# An antibody Fv against a seahorse CARD protein

An arginine on one of the target's helices meets the antibody's CDR-H3 loop, surrounded by aromatic side chains and stretches of loop backbone. The target is a CARD domain-containing protein from Hippocampus comes, possibly just one domain of it.

Target: LLDEELRRVSTDFAERVSAEVTNQLLSDLLGASLNEGERDAIIQGHVIQTHRARALIDTVRKKGPEASRIMIFHLERRDSTLHGHLGLPRIPTPQAAKIPQALKQETSLN

Starting Fv: VH: QVQLVQSGAEVKKPGSSVKVSCKASGGSFSGSAISWVRQAPGQGLEWMGWIIPFLRKTNYAQKFQGRVIITADESSNTAYMELNSLKSEDTAVYYCAKSSEEAFNSFSLRDLMIYGIWGQGTMVTVSS VL: DIVLTQTPLSLPVSLGDQASISCRSSQSLVDSDGNNWLHWYLQKPGQSPKLLIYKASNRFSGVPDRFSGSGSGTDFTLKISRVEAEDLGVYFCSQNIILNRLTFGAGTKLELK

Co-folded model of the target and the binder:
């Protein structure tokens, strides 16, 4: 299950993910995997980046496999190198939902 | 180009249910979200919910949570909206809508909720 | 919910006039990438809505260049530089910054004097 995949990688994710990608995921997931209160609690309750990243992934995985699927989808788009390092599964993406080329290259270099 | 063709008008009694279909013609809704928006006579537009089939995700407006069921059958390129426990206030034209590929140019799933393509609408009348 | 307040609700014009429609949001519509998730639709009598402007300022394909959108954050404007008969109808702004809380403005009816 995809929430179990997020549990497996949660420490490594939190230690490696950038503040920029964390903020991007918080925005991407709003209304899909996170509500406003959860987003605000993650931002306001954690000043240390690794704690904020941990709070993000733990909040999403505890909401179940569908919420976790959305996060894995966005992580590949935001940081494909980290996604690959974590060994997370790819979420099949039909042609209409493809990653913008310029943003994909920028995300990879982070 | 892709068209969204909806099922025909319906007259329903209070307390019953309606299920409106929305078929993609001239293409598919693969990689899309299908959203449902209604308009009561003389009123504005009201978002009801969406489905993103490739992510297996649905979201509903809070007002309709528990009464609306949105589904999709990708093999037939058809989405459905079922509204239960109908009331006279549910009398409206019901639209399905989706994004076009032109608008999809960011990282965000929000691009899927920019409605470049609309169905023709389905009038649902709820009366005793 | 994010409330979108359109002004005016009715806008009488003569053909050839410039028209300006305001949409104000109760919350910021800017995401972490700087995109403004505010869109404009036109609904002509008896028709489905049609997309005009997406992400505040981008003209959708086939929309004449007399339509322009501007604004950021909470304040947005749609302008029509020279109103034509085909532009008459109801204009709605819409936001999708929060994926499960999409809302529309109440609409602005553009009509002949």

Nothing here is measured in a lab: all structures and outcomes are computational predictions. Numbering runs sequentially along each chain. Each variant is compared with the baseline, the best design so far.

## The light chain and CDR-H3

Problem: Is binding preserved in the VL F60→A variant?

Solution: No, predicted binding is greatly reduced. This framework residue has no lasting contact with the target, so contacts cannot explain why the variant lacks a credible pose. The ring may support the light chain's own structure.

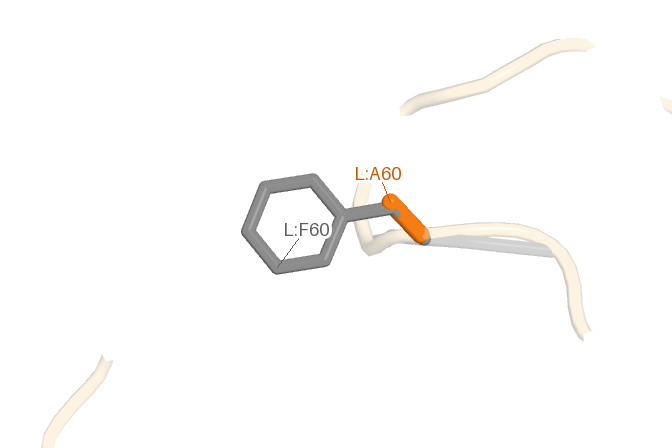
VL F60→A overlaid on the baseline pose, with no target residue in range; close-ups show old side chains in gray, new ones in orange and target residues in blue. These views use one predicted model apiece and draw its polar contacts as dashes; the text counts only contacts that most of the models share.

Problem: How does VH R110→H look for binding?

Solution: Very poor, as modelled. This CDR-H3 arginine hydrogen-bonds to the backbone of target S27, while the variant finds no reliable placement. Histidine, shorter and mostly neutral, probably cannot reach that backbone.

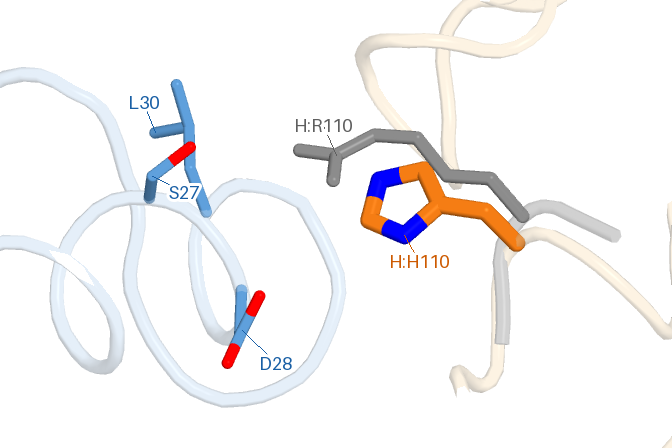
VH R110→H with target S27, D28 and L30.

Problem: Should VH F104→K be considered a downgrade from the baseline?

Solution: Yes, a large predicted downgrade. The CDR-H3 phenylalanine rests against target A96 and A97; with lysine, the complex becomes uncertain. A flexible, charged chain is presumably a poor cover for two small nonpolar residues.

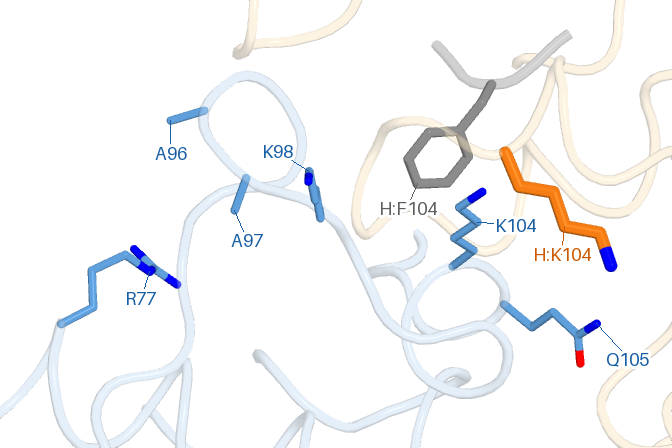
VH F104→K with target R77, A96, A97 and K98.

Problem: True or false: VL S32→D would boost affinity.

Solution: False; predicted affinity drops sharply. The CDR-L1 serine only grazes target N23, Q24 and S27, yet the variant has no dependable pose. Such light contacts explain little, though a third consecutive aspartate in the loop may bring unwelcome charge.

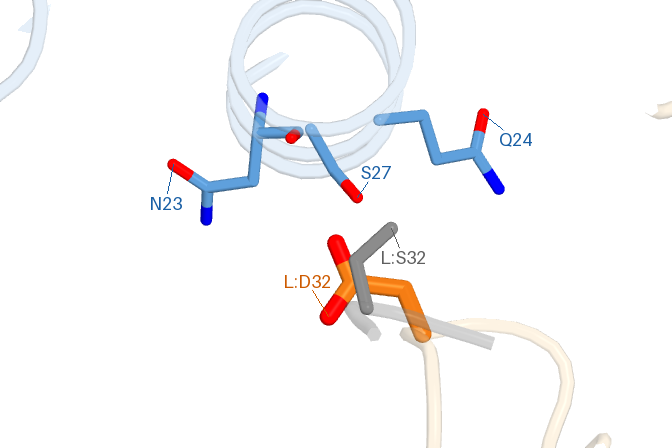
VL S32→D with target N23, Q24 and S27.

## CDR-H3 between the target helices

Problem: Say whether VH F107→N raises binding.

Solution: It doesn't; it lowers modelled binding severely. VH F107 nestles against target R77, R78, I99, P100 and L103, and its backbone hydrogen-bonds to R77. Asparagine yields no trustworthy complex, plausibly because a small amide cannot replace the ring's broad nonpolar surface.

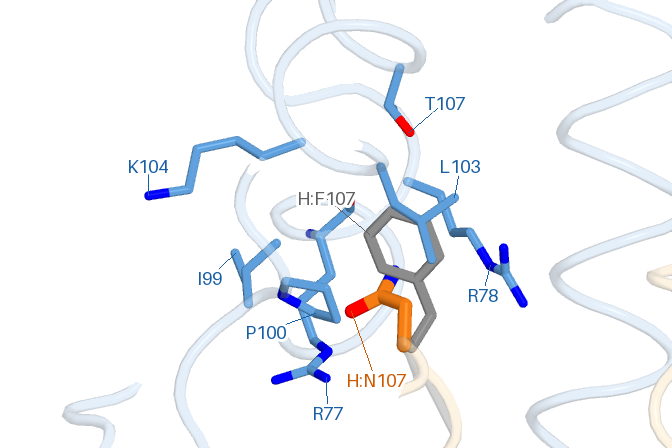
VH F107→N overlaid on the baseline pose, with target R77, R78, I99, P100 and L103.

Problem: Imagine a binder that differs from the baseline only by VH L109→Q. How would its affinity compare?

Solution: Much lower affinity is expected. Leucine lies against the rings of target F73 and H74, whereas the glutamine variant cannot be placed convincingly. Burying a polar amide on this aromatic patch is probably costly.

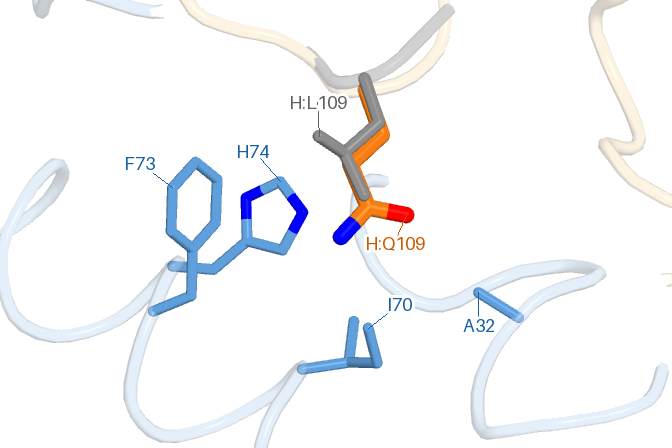
VH L109→Q overlaid on the baseline pose, with target A32, I70, F73 and H74.

Problem: Does binding hold up in the VH S106→D variant?

Solution: No, it is predicted to weaken. The serine's backbone hydrogen-bonds to target R77; aspartate makes no persistent contact, despite its opposite charge to arginine. VH F54, F104 and F107 lose packing on target A97, A96 and R78, respectively. New contacts, including a salt bridge from VH E101 to target K98, do not compensate, suggesting an unfavorable shift of the loop.

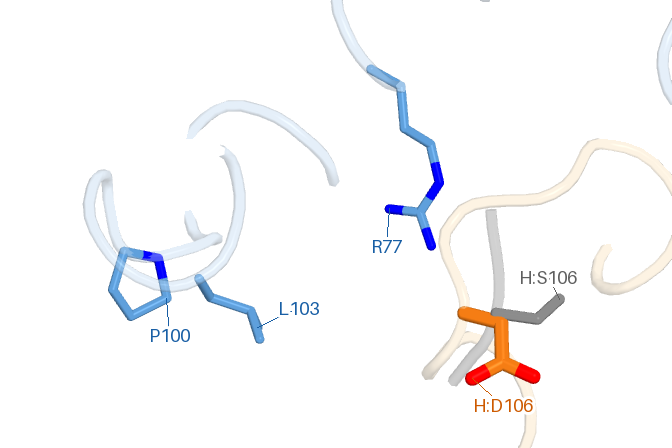
VH S106→D with target R77, P100 and L103.

Problem: What is the outlook for binding with VH F104→G?

Solution: Poor; computed binding deteriorates badly. Glycine removes the ring that covers target A96 and A97, and no convincing pose remains. Since lysine also fares badly, loss of the ring is a likelier shared cause than added charge.

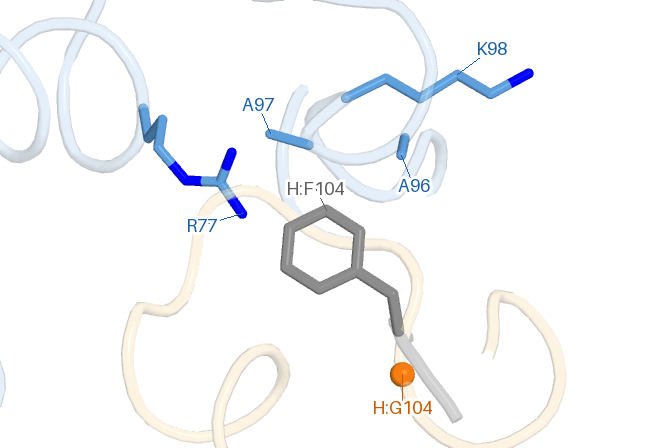
VH F104→G overlaid on the baseline pose, with target R77, A96, A97 and K98.

## Across the heavy-chain loops

Problem: Is VH N59→R a step down from the baseline?

Solution: Yes, a predicted downgrade. In CDR-H2, asparagine hydrogen-bonds to the backbone of target G31, and arginine reaches both G31 and A32. VH G31 also gains a bond to target Q95. However, VH K57 loses its bond to A32, and VH F54 and F104 slip off target A97 and A96. The longer side chain seems to displace its neighbors.

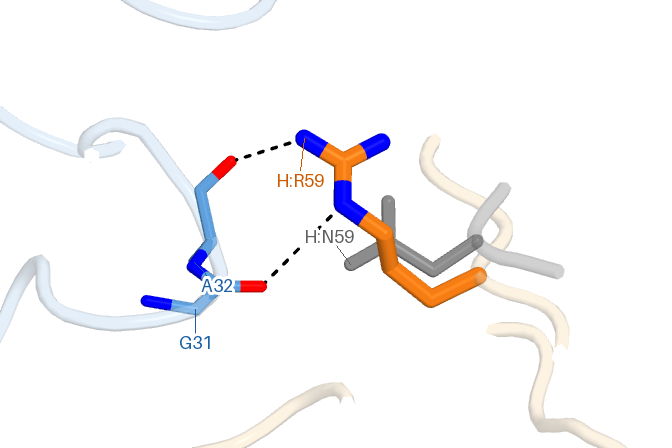
VH N59→R with target G31 and A32.

Problem: True or false: VH I34→V would increase affinity.

Solution: True, predicted affinity goes up, and this variant becomes the baseline. Neither side chain at this CDR-H1 position touches the target consistently. Elsewhere, VH F54 gains packing on target T93, and VH E101 on target A96. Removing one carbon may let the neighboring loops settle closer.

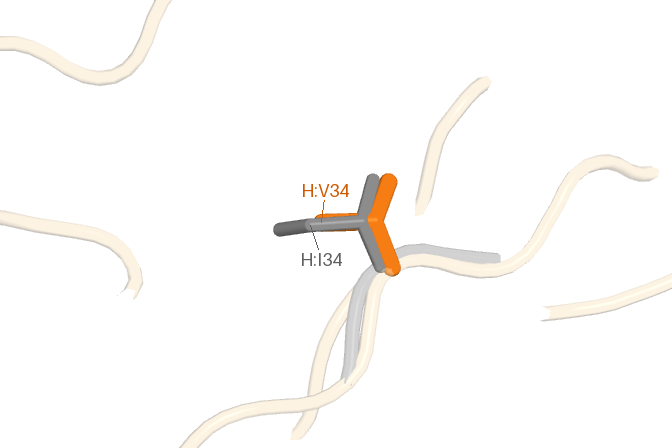
VH I34→V, with no target residue near enough to draw.

Problem: Say whether VH P53→L strengthens binding.

Solution: It doesn't; predicted binding falls steeply. The CDR-H2 proline makes no regular target contact, but leucine leaves the pose unresolved. Proline's rigid backbone may position VH F54 and L55, which both press on target F73.

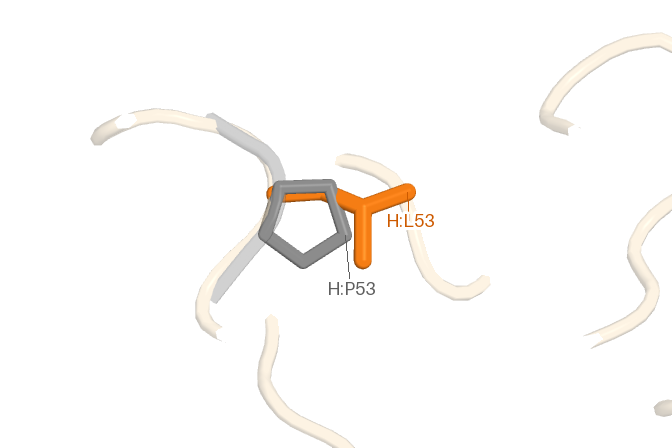
VH P53→L overlaid on the baseline pose, with no target residue in range.

Problem: Suppose the only change from the baseline is VH F107→I. How would affinity compare?

Solution: It is predicted to be far lower. In this baseline, the ring lies against target R77, R78 and I99, with the backbone bond to R77 intact. Isoleucine gives no reliable arrangement, so hydrophobicity alone appears insufficient; a flat ring may suit the arginines better than a branched chain.

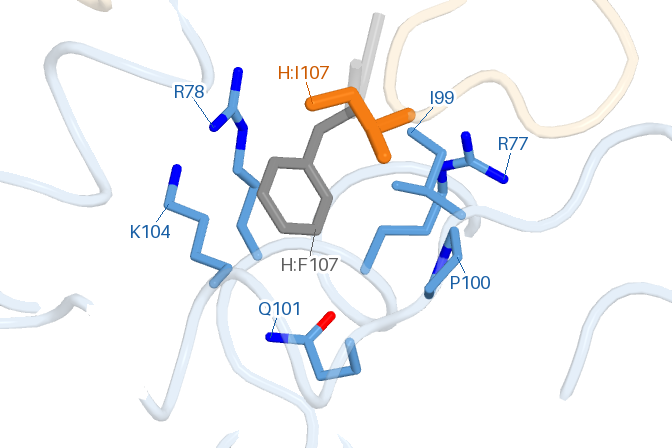
VH F107→I overlaid on the baseline pose, with target R77, R78, I99 and P100.

Problem: Is binding preserved with VH F107→W?

Solution: No, modelled binding is much reduced. Tryptophan offers target R77, R78 and I99 a larger aromatic surface, yet the complex cannot be modelled with confidence. Together with asparagine and isoleucine, this suggests that the site needs phenylalanine's particular size and shape.

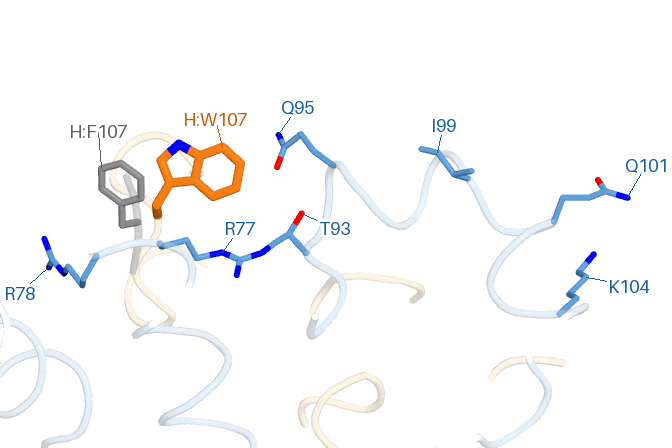
VH F107→W with target R77, R78, T93 and I99.

Problem: How does VH K57→N look for binding?

Solution: Promising: predicted binding improves, and the substitution joins VH I34→V in the baseline. Asparagine keeps this CDR-H2 position's packing on target I70 but loses lysine's hydrogen bond to the backbone of target A32. VH N59 and VL N100 also lose their bonds to target G31. These losses do not explain the gain; shedding positive charge beside VH R56, which lies near target R69, might help.

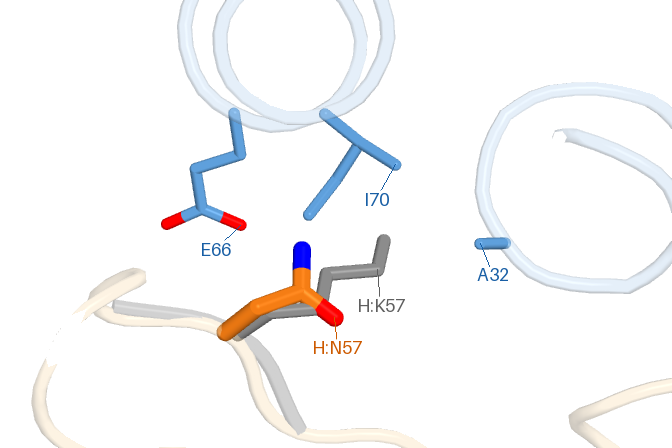
VH K57→N with target A32, E66 and I70.

## The whole interface

The best design carries VH I34→V/K57→N. It is predicted to bind far better than the starting Fv, although its modelled interface is only moderately certain.

Final Fv: VH: QVQLVQSGAEVKKPGSSVKVSCKASGGSFSGSAVSWVRQAPGQGLEWMGWIIPFLRNTNYAQKFQGRVIITADESSNTAYMELNSLKSEDTAVYYCAKSSEEAFNSFSLRDLMIYGIWGQGTMVTVSS VL: DIVLTQTPLSLPVSLGDQASISCRSSQSLVDSDGNNWLHWYLQKPGQSPKLLIYKASNRFSGVPDRFSGSGSGTDFTLKISRVEAEDLGVYFCSQNIILNRLTFGAGTKLELK

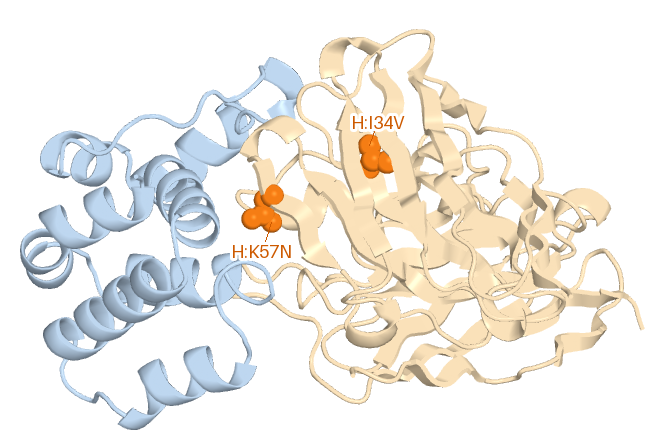
The final complex, with the target in pale blue, the binder in pale orange and the changed side chains as orange spheres.

The predictions favor a largely nonpolar CDR-H3: phenylalanine at VH 107 against target R77, R78 and I99, phenylalanine at VH 104 over target A96, and leucine at VH 109 on target F73 and H74. They also favor VH S106, whose backbone bonds to target R77, and the long reach of VH R110 to target S27.

Other contacts persist without being tested by substitution. VH F54 and L55 cover target F73, VL L99 pairs with the backbone of target L30, and VL D33 and R101 form salt bridges with target R78 and E36.

Around this core, the predictions prefer valine at VH 34 and asparagine at VH 57 and 59, while keeping VH P53 and VL F60. They argue against polar replacements for the CDR-H3 packing residues, reshaping the VH F107 ring, and aspartate at VH 106 or VL 32.